# A nanobody against a Ruegeria STAS domain

The target is a STAS domain-containing protein from the bacterium Ruegeria, and the sequence here may be just one domain of it.

Target sequence: MEINVIQHDGYAQLVVTGRIDSSTAPQFEGALIGQLDGATTSTLVDMTAVDFVSSAGLRVFLMGAKKVKGTAAQMILCAMNDNIRNVFKMSGFDRILSIADSLEDGVGQVSS

The site is mostly helical. One stretch runs from Ser54, in a loop, through Ser55, Leu58, Arg59, Leu62 and Met63 to Lys66. Another spans Val87 to Ile96 and includes Met90, Ser91, Phe93 and a loop residue, Gly92.

Starting nanobody: EVQLVESGGGLVQAGGSLRLSCVASGIPFESHLLAWYRQPPGNERDWVATILGTFTRYADSVKGRFTVSRDNAKNTLYLQMNSLEPEDTATYYCWDNDHQIWGQGTLVTVSS

Predicted starting complex, target first:
Amino acid sequence: MEINVIQHDGYAQLVVTGRIDSSTAPQFEGALIGQLDGATTSTLVDMTAVDFVSSAGLRVFLMGAKKVKGTAAQMILCAMNDNIRNVFKMSGFDRILSIADSLEDGVGQVSS
Amino acid sequence: EVQLVESGGGLVQAGGSLRLSCVASGIPFESHLLAWYRQPPGNERDWVATILGTFTRYADSVKGRFTVSRDNAKNTLYLQMNSLEPEDTATYYCWDNDHQIWGQGTLVTVSS
């Protein structure tokens, strides 16, 4: 699993590649929570190249949602493939998390 | 070897109850995203219920009648089915998202 942070004017883009599972979740948690902790700008989690999310990965996203709760900053996930969308829908996490269909839509949401 | 084995299916009258079990071997599933699906005769496999930790979610067609639960000490997932209707007739499968595996299924037949 690779994680790259791209700093933009007004938001950060967290590009995740590969699998978010029990073996990689600690690395993903460190990167996501480190970006969100004390953040004054929003974070866009780019899921374009993510091909698997386990229960461990879902818990990291929930921790991220808690970090931004009650702040001006947002955490938005975007560009999930159909398999990943189904995991979030089946778990009901699509109702807890902010999800955009595409990278472009996600950028629009964090920039407004 | 990682396996899921469903049991508890059978013939039941409309209005009756059944409890299905899914026993996991070779996997600790206490933290996994687990689900029940069902396949009515001649139809596709439909999602029924999901459990992750204490979080549960149900298909609209079974909400209020079915309860998903688990016993981590026994590595067992349960589906309590109450107020059964003929439309509940199907083969019921358990699914472990984290290992991407299905059980073999257990048949439930609800007579009118």
């Amino acid at each position: 699993m690779e994680i790259n942070v791209i700093q933009h004017d007004g938001y950060a883009q967290l590009v995740v590649t590969g699998r978010i599972d029990s073996s990689t979740a600690p690395q993903f948690e460190g990167a996501l929570i480190g970006q969100l902790d004390g953040a004054t700008t929003s974070t866009l989690v780019d899921m374009t190249a993510v091909d698997f999310v386990s229960s461990a990965g879902l818990r990291v996203f929930l921790m991220g949602a808690k970090k931004v709760k009650g702040t001006a900053a947002q955490m938005i996930l975007c560009a999930m493939n159909d398999n990943i969308r189904n995991v979030f829908k089946m778990s009901g996490f699509d109702r807890i998390l902010s999800i955009a269909d595409s990278l472009e839509d996600g950028v629009g949401q964090v920039s407004s | 070897e990682v396996q899921l084995v469903e049991s508890g299916g059978g013939l039941v009258q409309a209005g009756g109850s059944l409890r299905l079990s899914c026993v996991a071997s070779g996997i600790p599933f206490e933290s996994h995203l687990l689900a029940w699906y069902r396949q009515p005769p001649g139809n596709e496999r439909d999602w029924v219920a999901t459990i992750l930790g204490t979080f549960t979610r149900y298909a609209d067609s079974v909400k209020g009648r079915f309860t998903v639960s688990r016993d981590n000490a026994k590595n067992t997932l349960y589906l309590q089915m109450n107020s059964l209707e003929p439309e509940d007739t199907a083969t019921y499968y358990c699914w472990d998202n984290d290992h991407q595996i299905w059980g073999q299924g257990t048949l439930v037949t609800v007579s009118s």

Residues are numbered sequentially along each chain, without an antibody numbering scheme. Every structure here is computed, so each effect on binding is a prediction and not a measurement. Each variant edits the working design, the best nanobody so far, and is compared with it.

## CDR1 and CDR3 around target Ser55

With p.Ser31Ala/p.Leu33Met/p.Asp98Arg, the modelled interaction gets much weaker. Originally, the backbone of binder Ser31 hydrogen-bonds to target Ser55 and Arg59, and binder Leu33 rests on target Met90 and Ser91. Binder Asp98 lies against target Ser54 and Ser55, bonding to both the backbone and the side chain of Ser55. The variant has no reliable pose, so blame is hard to assign, and the starting design stays.

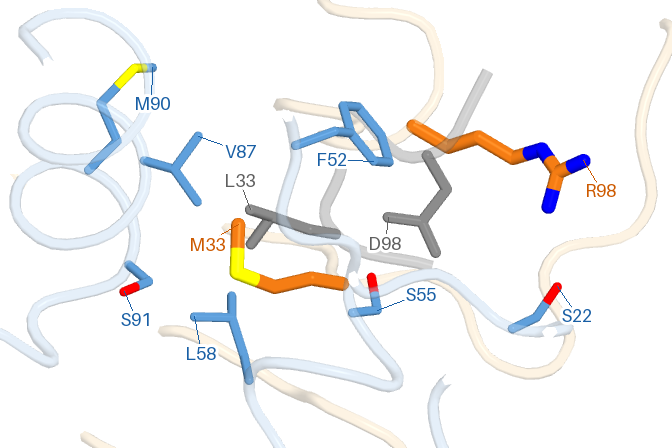
Binder edits p.Leu33Met/p.Asp98Arg near target Ser55, Leu58, Met90 and Ser91, with old side chains gray, new ones orange and target residues blue. The close-ups each come from a single predicted structure, whose polar contacts are dashed; the text follows the consensus of the predictions, so the two can differ.

The CDR3 edit p.Asn97Thr is expected to help. Asparagine bonds to the backbone of target Val53 and leans on Met90, whereas threonine only grazes target Ser55, Leu58, Val87 and Ser91. Elsewhere, the backbone bond to target Ser55 passes from binder Ser31 to Leu33, and binder Tyr37 bonds to the backbone of target Lys89. Binder Trp47 leaves target Met90, and binder Arg57 no longer has an unfavorable like-charge encounter with target Arg95. The gain probably comes from this resettling, and the variant becomes the working design.

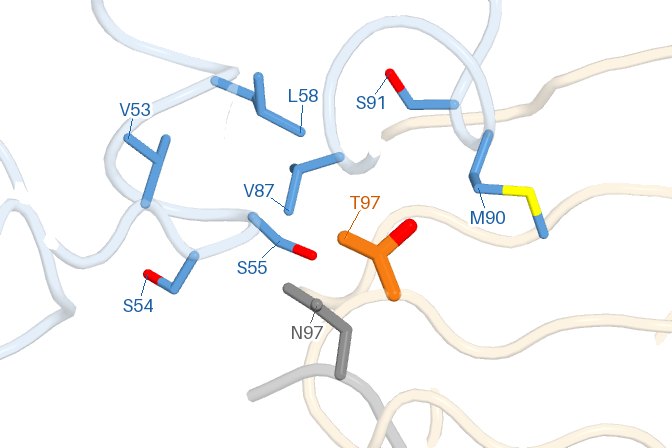
Binder edit p.Asn97Thr among target Val53, Ser55, Val87, Met90 and Ser91.

In CDR1, p.His32Glu leaves predicted binding about the same. Both side chains merely brush target Ser55, so the new negative charge seems to have little to act on. The edit is not kept.

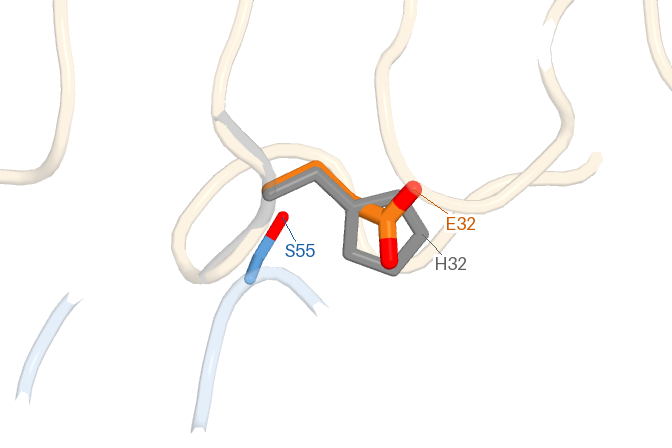
Binder edit p.His32Glu beside target Ser55.

The pair p.Leu33Trp/p.Trp95Leu is expected to hurt badly. Binder Leu33 now fits against target Leu58, Ser91 and Phe93, while binder Trp95 covers target Met90. The variant cannot be placed with confidence and is dropped. A bulky ring at 33 may crowd the interface, a smaller side chain at 95 may uncover the methionine, or both.

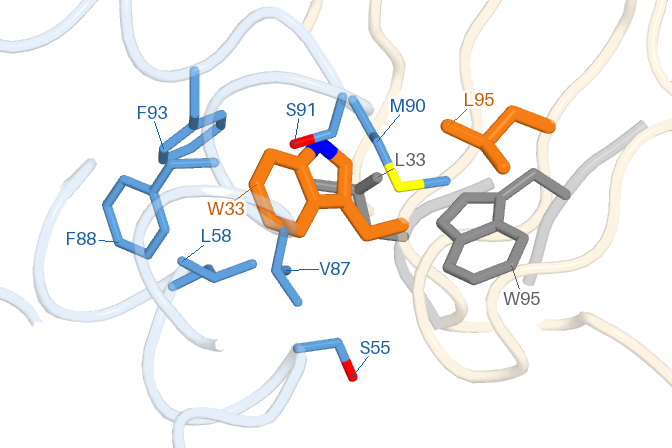
Binder edits p.Leu33Trp/p.Trp95Leu with target Leu58, Met90, Ser91 and Phe93.

For p.Leu33Thr, the modelled interaction holds roughly steady. Threonine keeps the backbone bond to target Ser55 and the contact with Leu58, and adds a side-chain hydrogen bond to Ser55. It no longer reaches target Ser91 or Phe93, so the polar gain may offset the lost packing. The working design keeps leucine.

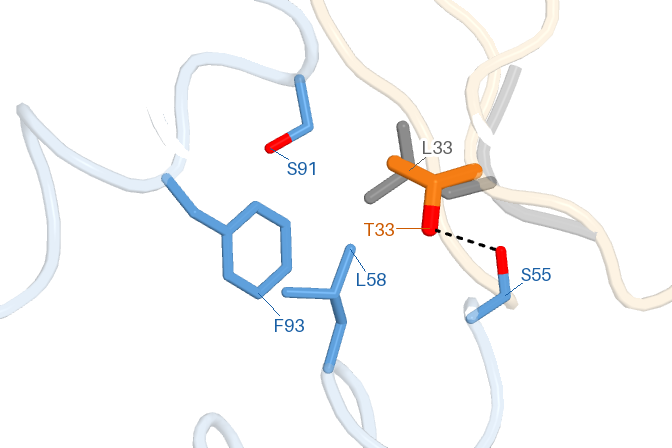
Binder edit p.Leu33Thr with target Ser55, Leu58, Ser91 and Phe93.

## CDR2 and the CDR3 aspartate

Combining p.Leu52Met/p.Asp98Tyr makes the modelled interaction far weaker. Binder Leu52 normally nestles against target Leu58 and Arg59. Methionine is similarly hydrophobic, while tyrosine at 98 puts a large neutral ring where a small acid meets target Ser55. That looks the harsher change, but no dependable pose emerges to confirm it, and neither edit is kept.

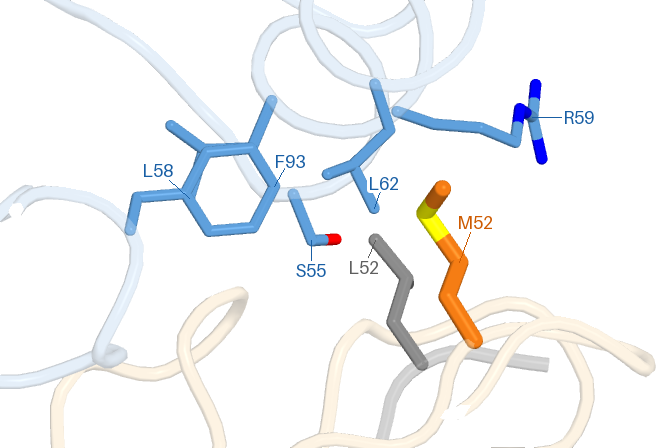
Binder edit p.Leu52Met near target Leu58, Arg59, Leu62 and Phe93.

A large loss in predicted binding comes with p.Ser31Glu/p.Leu52Phe/p.Asp98Ser. Binder Ser31 is by now only at the fringe of target Ser55 and Arg59. Phenylalanine at 52 adds bulk beside target Leu58, and serine at 98 can hydrogen-bond but lacks aspartate's reach and charge. The pose is too uncertain to separate these effects, and the variant is discarded.

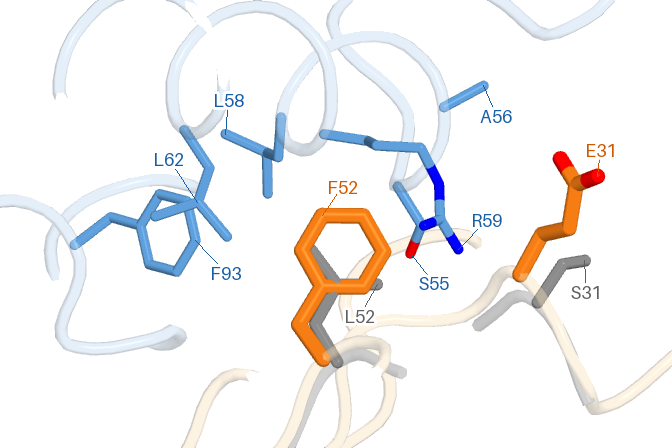
Binder edits p.Ser31Glu/p.Leu52Phe near target Ser55, Leu58, Arg59 and Leu62.

Next, p.Arg57Asp/p.Asp98Gly is expected to hurt severely. The first edit shortens a side chain that lies on target Ile96 and reverses its charge. The second removes the side chain facing target Ser54 and Ser55. No convincing complex results, so the working design stands.

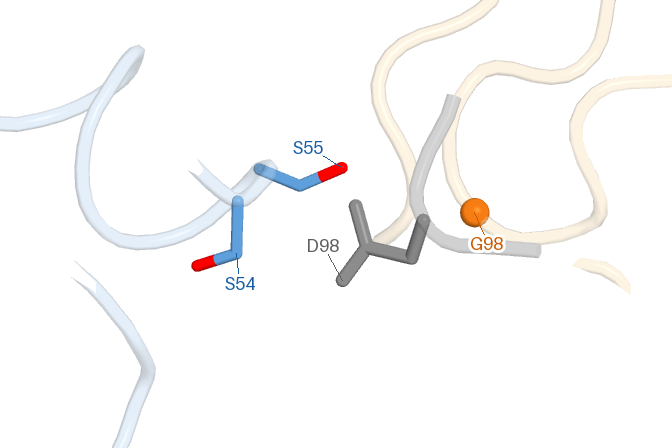
Binder edit p.Asp98Gly beside target Ser54 and Ser55.

On its own, p.Asp98Gly also makes the modelled interaction much weaker. It leaves no trustworthy pose and is rejected, showing that this edit is enough for a collapse without the change at 57. Target Ser55 sits near the start of a helix, where backbone NH groups typically lack partners and a negative charge is welcome. Binder Asp98 plausibly caps that helix while also bonding to the serine hydroxyl. Glycine has no side chain for either job.

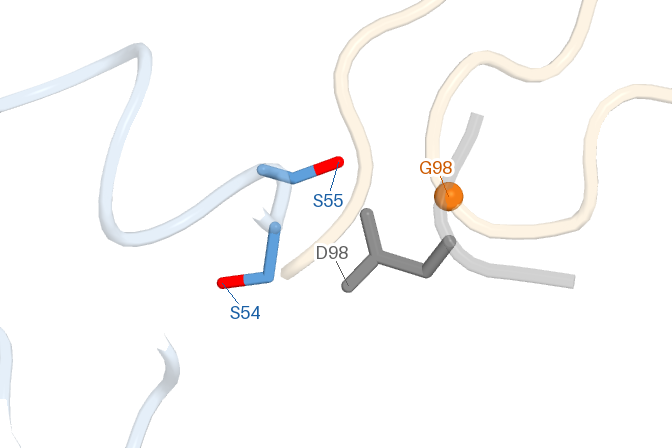
The single binder edit p.Asp98Gly with target Ser54 and Ser55.

Predicted binding drops steeply with p.Ala35Ser/p.Thr50Ile/p.Asp98Glu. Binder Ala35 hardly meets target Met90, but binder Thr50 bonds to the backbone of target Ser91 through a hydroxyl that isoleucine lacks. Glutamate at 98 keeps the charge yet may be too long for the helix cap. Without a credible pose, both explanations remain open, and the edits are set aside.

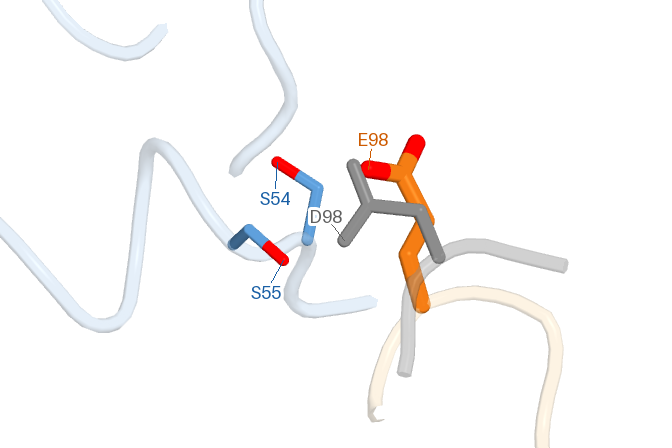
Binder edit p.Asp98Glu facing target Ser54 and Ser55.

## The surface around target Ser91 and Phe93

With p.Leu33Thr/p.Thr50Ser, the modelled interaction gets much stronger. Binder Thr33 makes both bonds to target Ser55 and this time retains leucine's contacts with Leu58, Ser91 and Phe93. Binder Ser50 preserves the bond to the backbone of target Ser91, and its packing moves from that residue to Phe93.

Nearby, binder Leu52 reaches target Phe93, binder Phe55 trades target Ile96 for Met63, and binder Arg57 bonds to the backbone of target Gly92. Binder Tyr37 loses its bond to target Lys89, and binder Trp47 its contact with target Arg95. Since Thr33 alone was neutral, removing a methyl group at 50 may let the surfaces settle closer, though Ser50 is not tested alone. Both edits enter the working design.

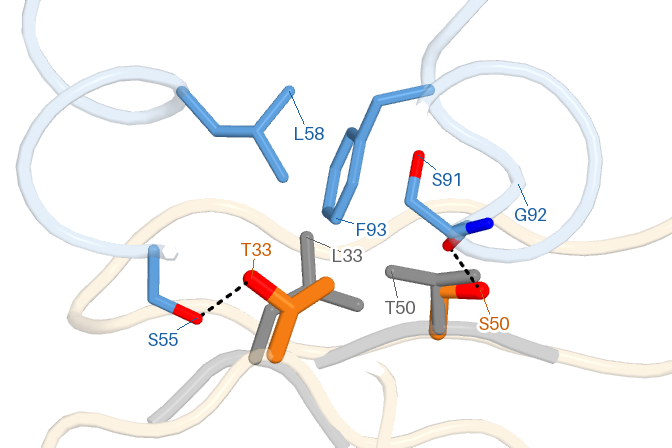
Binder edits p.Leu33Thr/p.Thr50Ser with target Ser55, Leu58, Ser91 and Phe93.

The reversion p.Thr97Asn is expected neither to help nor to hurt appreciably. Both residues rest on target Ser91, and asparagine adds hydrogen bonds to the backbone of target Val87 and Ser91. Those bonds bring no clear gain, and threonine's earlier advantage seems to depend on its surroundings. Thr97 stays.

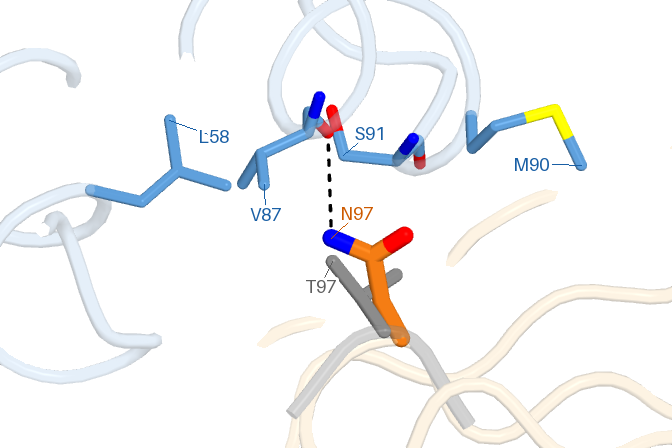
Binder edit p.Thr97Asn near target Leu58, Val87, Met90 and Ser91.

Little changes in predicted binding with p.Arg57Leu. Leucine gives up the bond to the backbone of target Gly92 but still lies on Phe93 and Ile96. Binder Trp47 regains target Arg95, binder Phe55 shifts from target Met63 to Ile96, and binder Thr97 leaves target Ser91. Arginine's charge and hydrogen bond appear dispensable, though the edit is not adopted.

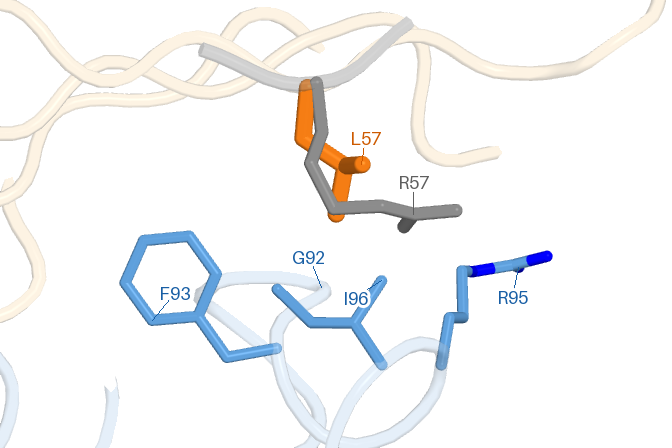
Binder edit p.Arg57Leu with target Gly92, Phe93, Arg95 and Ile96.

The CDR2 edit p.Phe55Leu is expected to hurt a great deal. The binder's ring spans target Leu62, Met63 and Phe93, whereas leucine misses Met63. Binder Thr97 also slips off target Ser91. The previous variant lost those same contacts harmlessly, so they do not explain the drop by themselves. A broad, flat ring may simply fill this hydrophobic patch better, and Phe55 is retained.

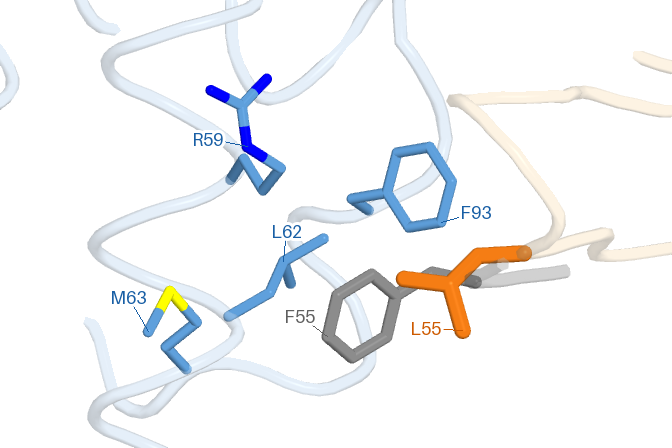
Binder edit p.Phe55Leu against target Leu62, Met63 and Phe93.

Under p.Ser31Phe/p.His32Glu/p.Arg57Ala, the modelled interaction gets stronger. Binder positions 31 and 32 only skim target Ser55, before and after. Binder Ala57 drops the bond to target Gly92 while still touching Phe93 and Ile96. Binder Leu52 gains target Ser55 and Leu62, and binder Trp47 meets target Arg95, although binder Thr97 loses target Ser91. A snugger CDR2 may account for the gain, but no single edit can be credited. All three are carried forward.

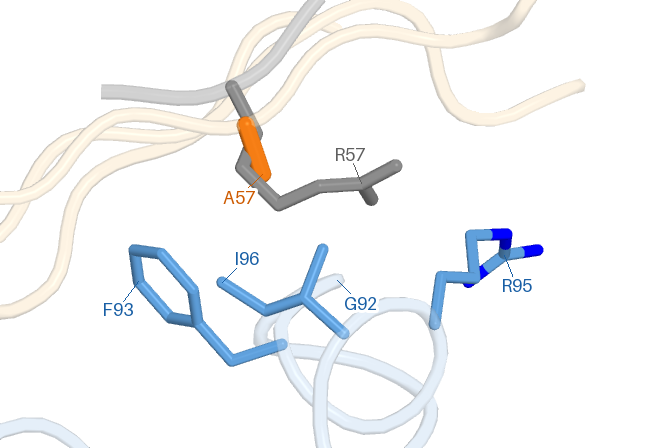
Binder edit p.Arg57Ala with target Gly92, Phe93, Arg95 and Ile96.

## Where CDR1 meets the neighboring loops

The combination p.Ala35Met/p.Asp98Val is expected to hurt considerably. Binder Met35 presses on target Ser91, which alanine scarcely reaches, and binder Trp47 picks up that serine too. Valine at 98, however, loses the hydrogen bonds and barely meets target Ser55, while binder Thr33 comes away from target Leu58, Ser91 and Phe93. This fits an anchoring role for aspartate, although methionine might also wedge the surfaces apart. Neither edit is kept.

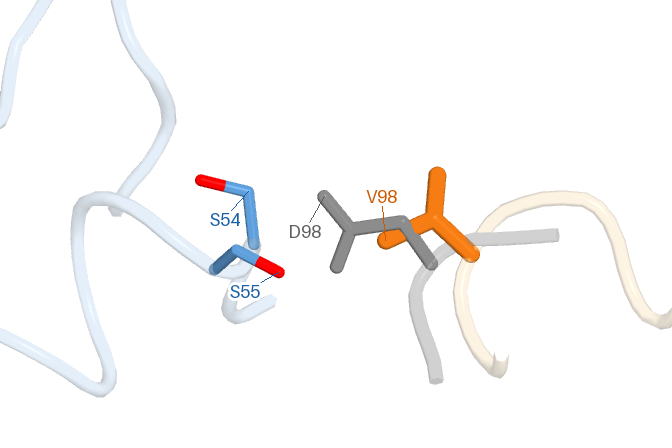
Binder edit p.Asp98Val beside target Ser54 and Ser55.

With p.Thr33Ile/p.Ser50Thr, the modelled interaction weakens sharply. Binder Ile33 keeps the backbone bond to target Ser55 and contacts with Leu58 and Phe93, but loses the side-chain bond and the contact with target Ser91. Binder Thr50 still bonds to the backbone of target Ser91 yet leaves Phe93. Binder Leu52 lifts off target Ser55 and Leu58, and binder Phe55 exchanges target Met63 for Ile96. The added bulk probably spoils a close fit, so Thr33 and Ser50 remain.

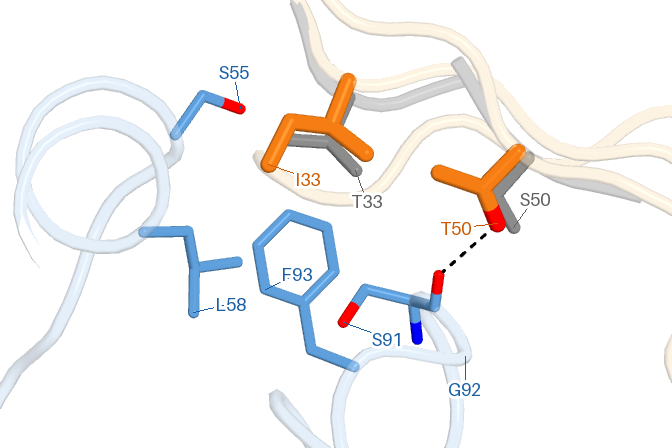
Binder edits p.Thr33Ile/p.Ser50Thr with target Ser55, Leu58, Ser91 and Phe93.

## What this target wants

The best design overall carries p.Ser31Phe/p.His32Glu/p.Leu33Thr/p.Thr50Ser/p.Arg57Ala/p.Asn97Thr. Its modelled interaction is far stronger than that of the starting nanobody, and its interface is predicted with confidence.

Final nanobody: EVQLVESGGGLVQAGGSLRLSCVASGIPFEFETLAWYRQPPGNERDWVASILGTFTAYADSVKGRFTVSRDNAKNTLYLQMNSLEPEDTATYYCWDTDHQIWGQGTLVTVSS

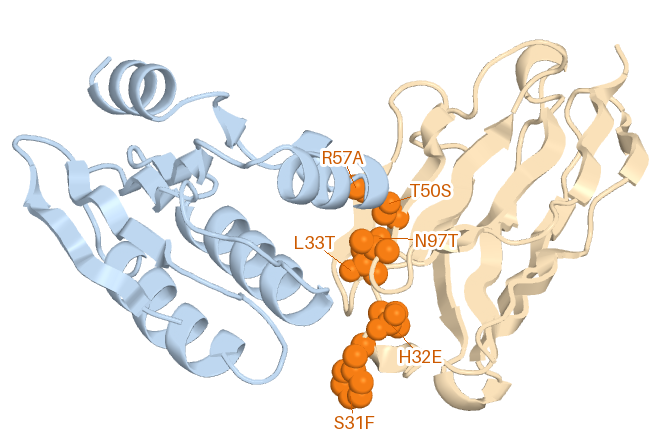
The whole final complex, with the target pale blue, the binder pale orange and side chains that differ from the start as orange spheres.

The predictions favor a short acid, binder Asp98, at target Ser54 and Ser55. Every variant that replaces it fares far worse, although only glycine is tested alone. They also favor small hydroxyl-bearing side chains as a pair, with binder Thr33 bonding to target Ser55 and binder Ser50 to the backbone of target Ser91.

Around these polar contacts, the models favor hydrophobic cover. Binder Leu52 lies across target Leu58, Arg59, Leu62 and Phe93, and binder Phe55 spans target Leu62, Met63, Lys66 and Phe93. Binder Tyr37, Trp95 and Trp102 surround target Met90, though their individual worth is untested. Binder positions 32, 57 and 97 look more tolerant, and alanine at 57 is enough to touch target Phe93 and Ile96.

The changes the predictions argue against are replacing binder Asp98, trading the Phe55 ring for leucine, and enlarging positions 33 and 50 together.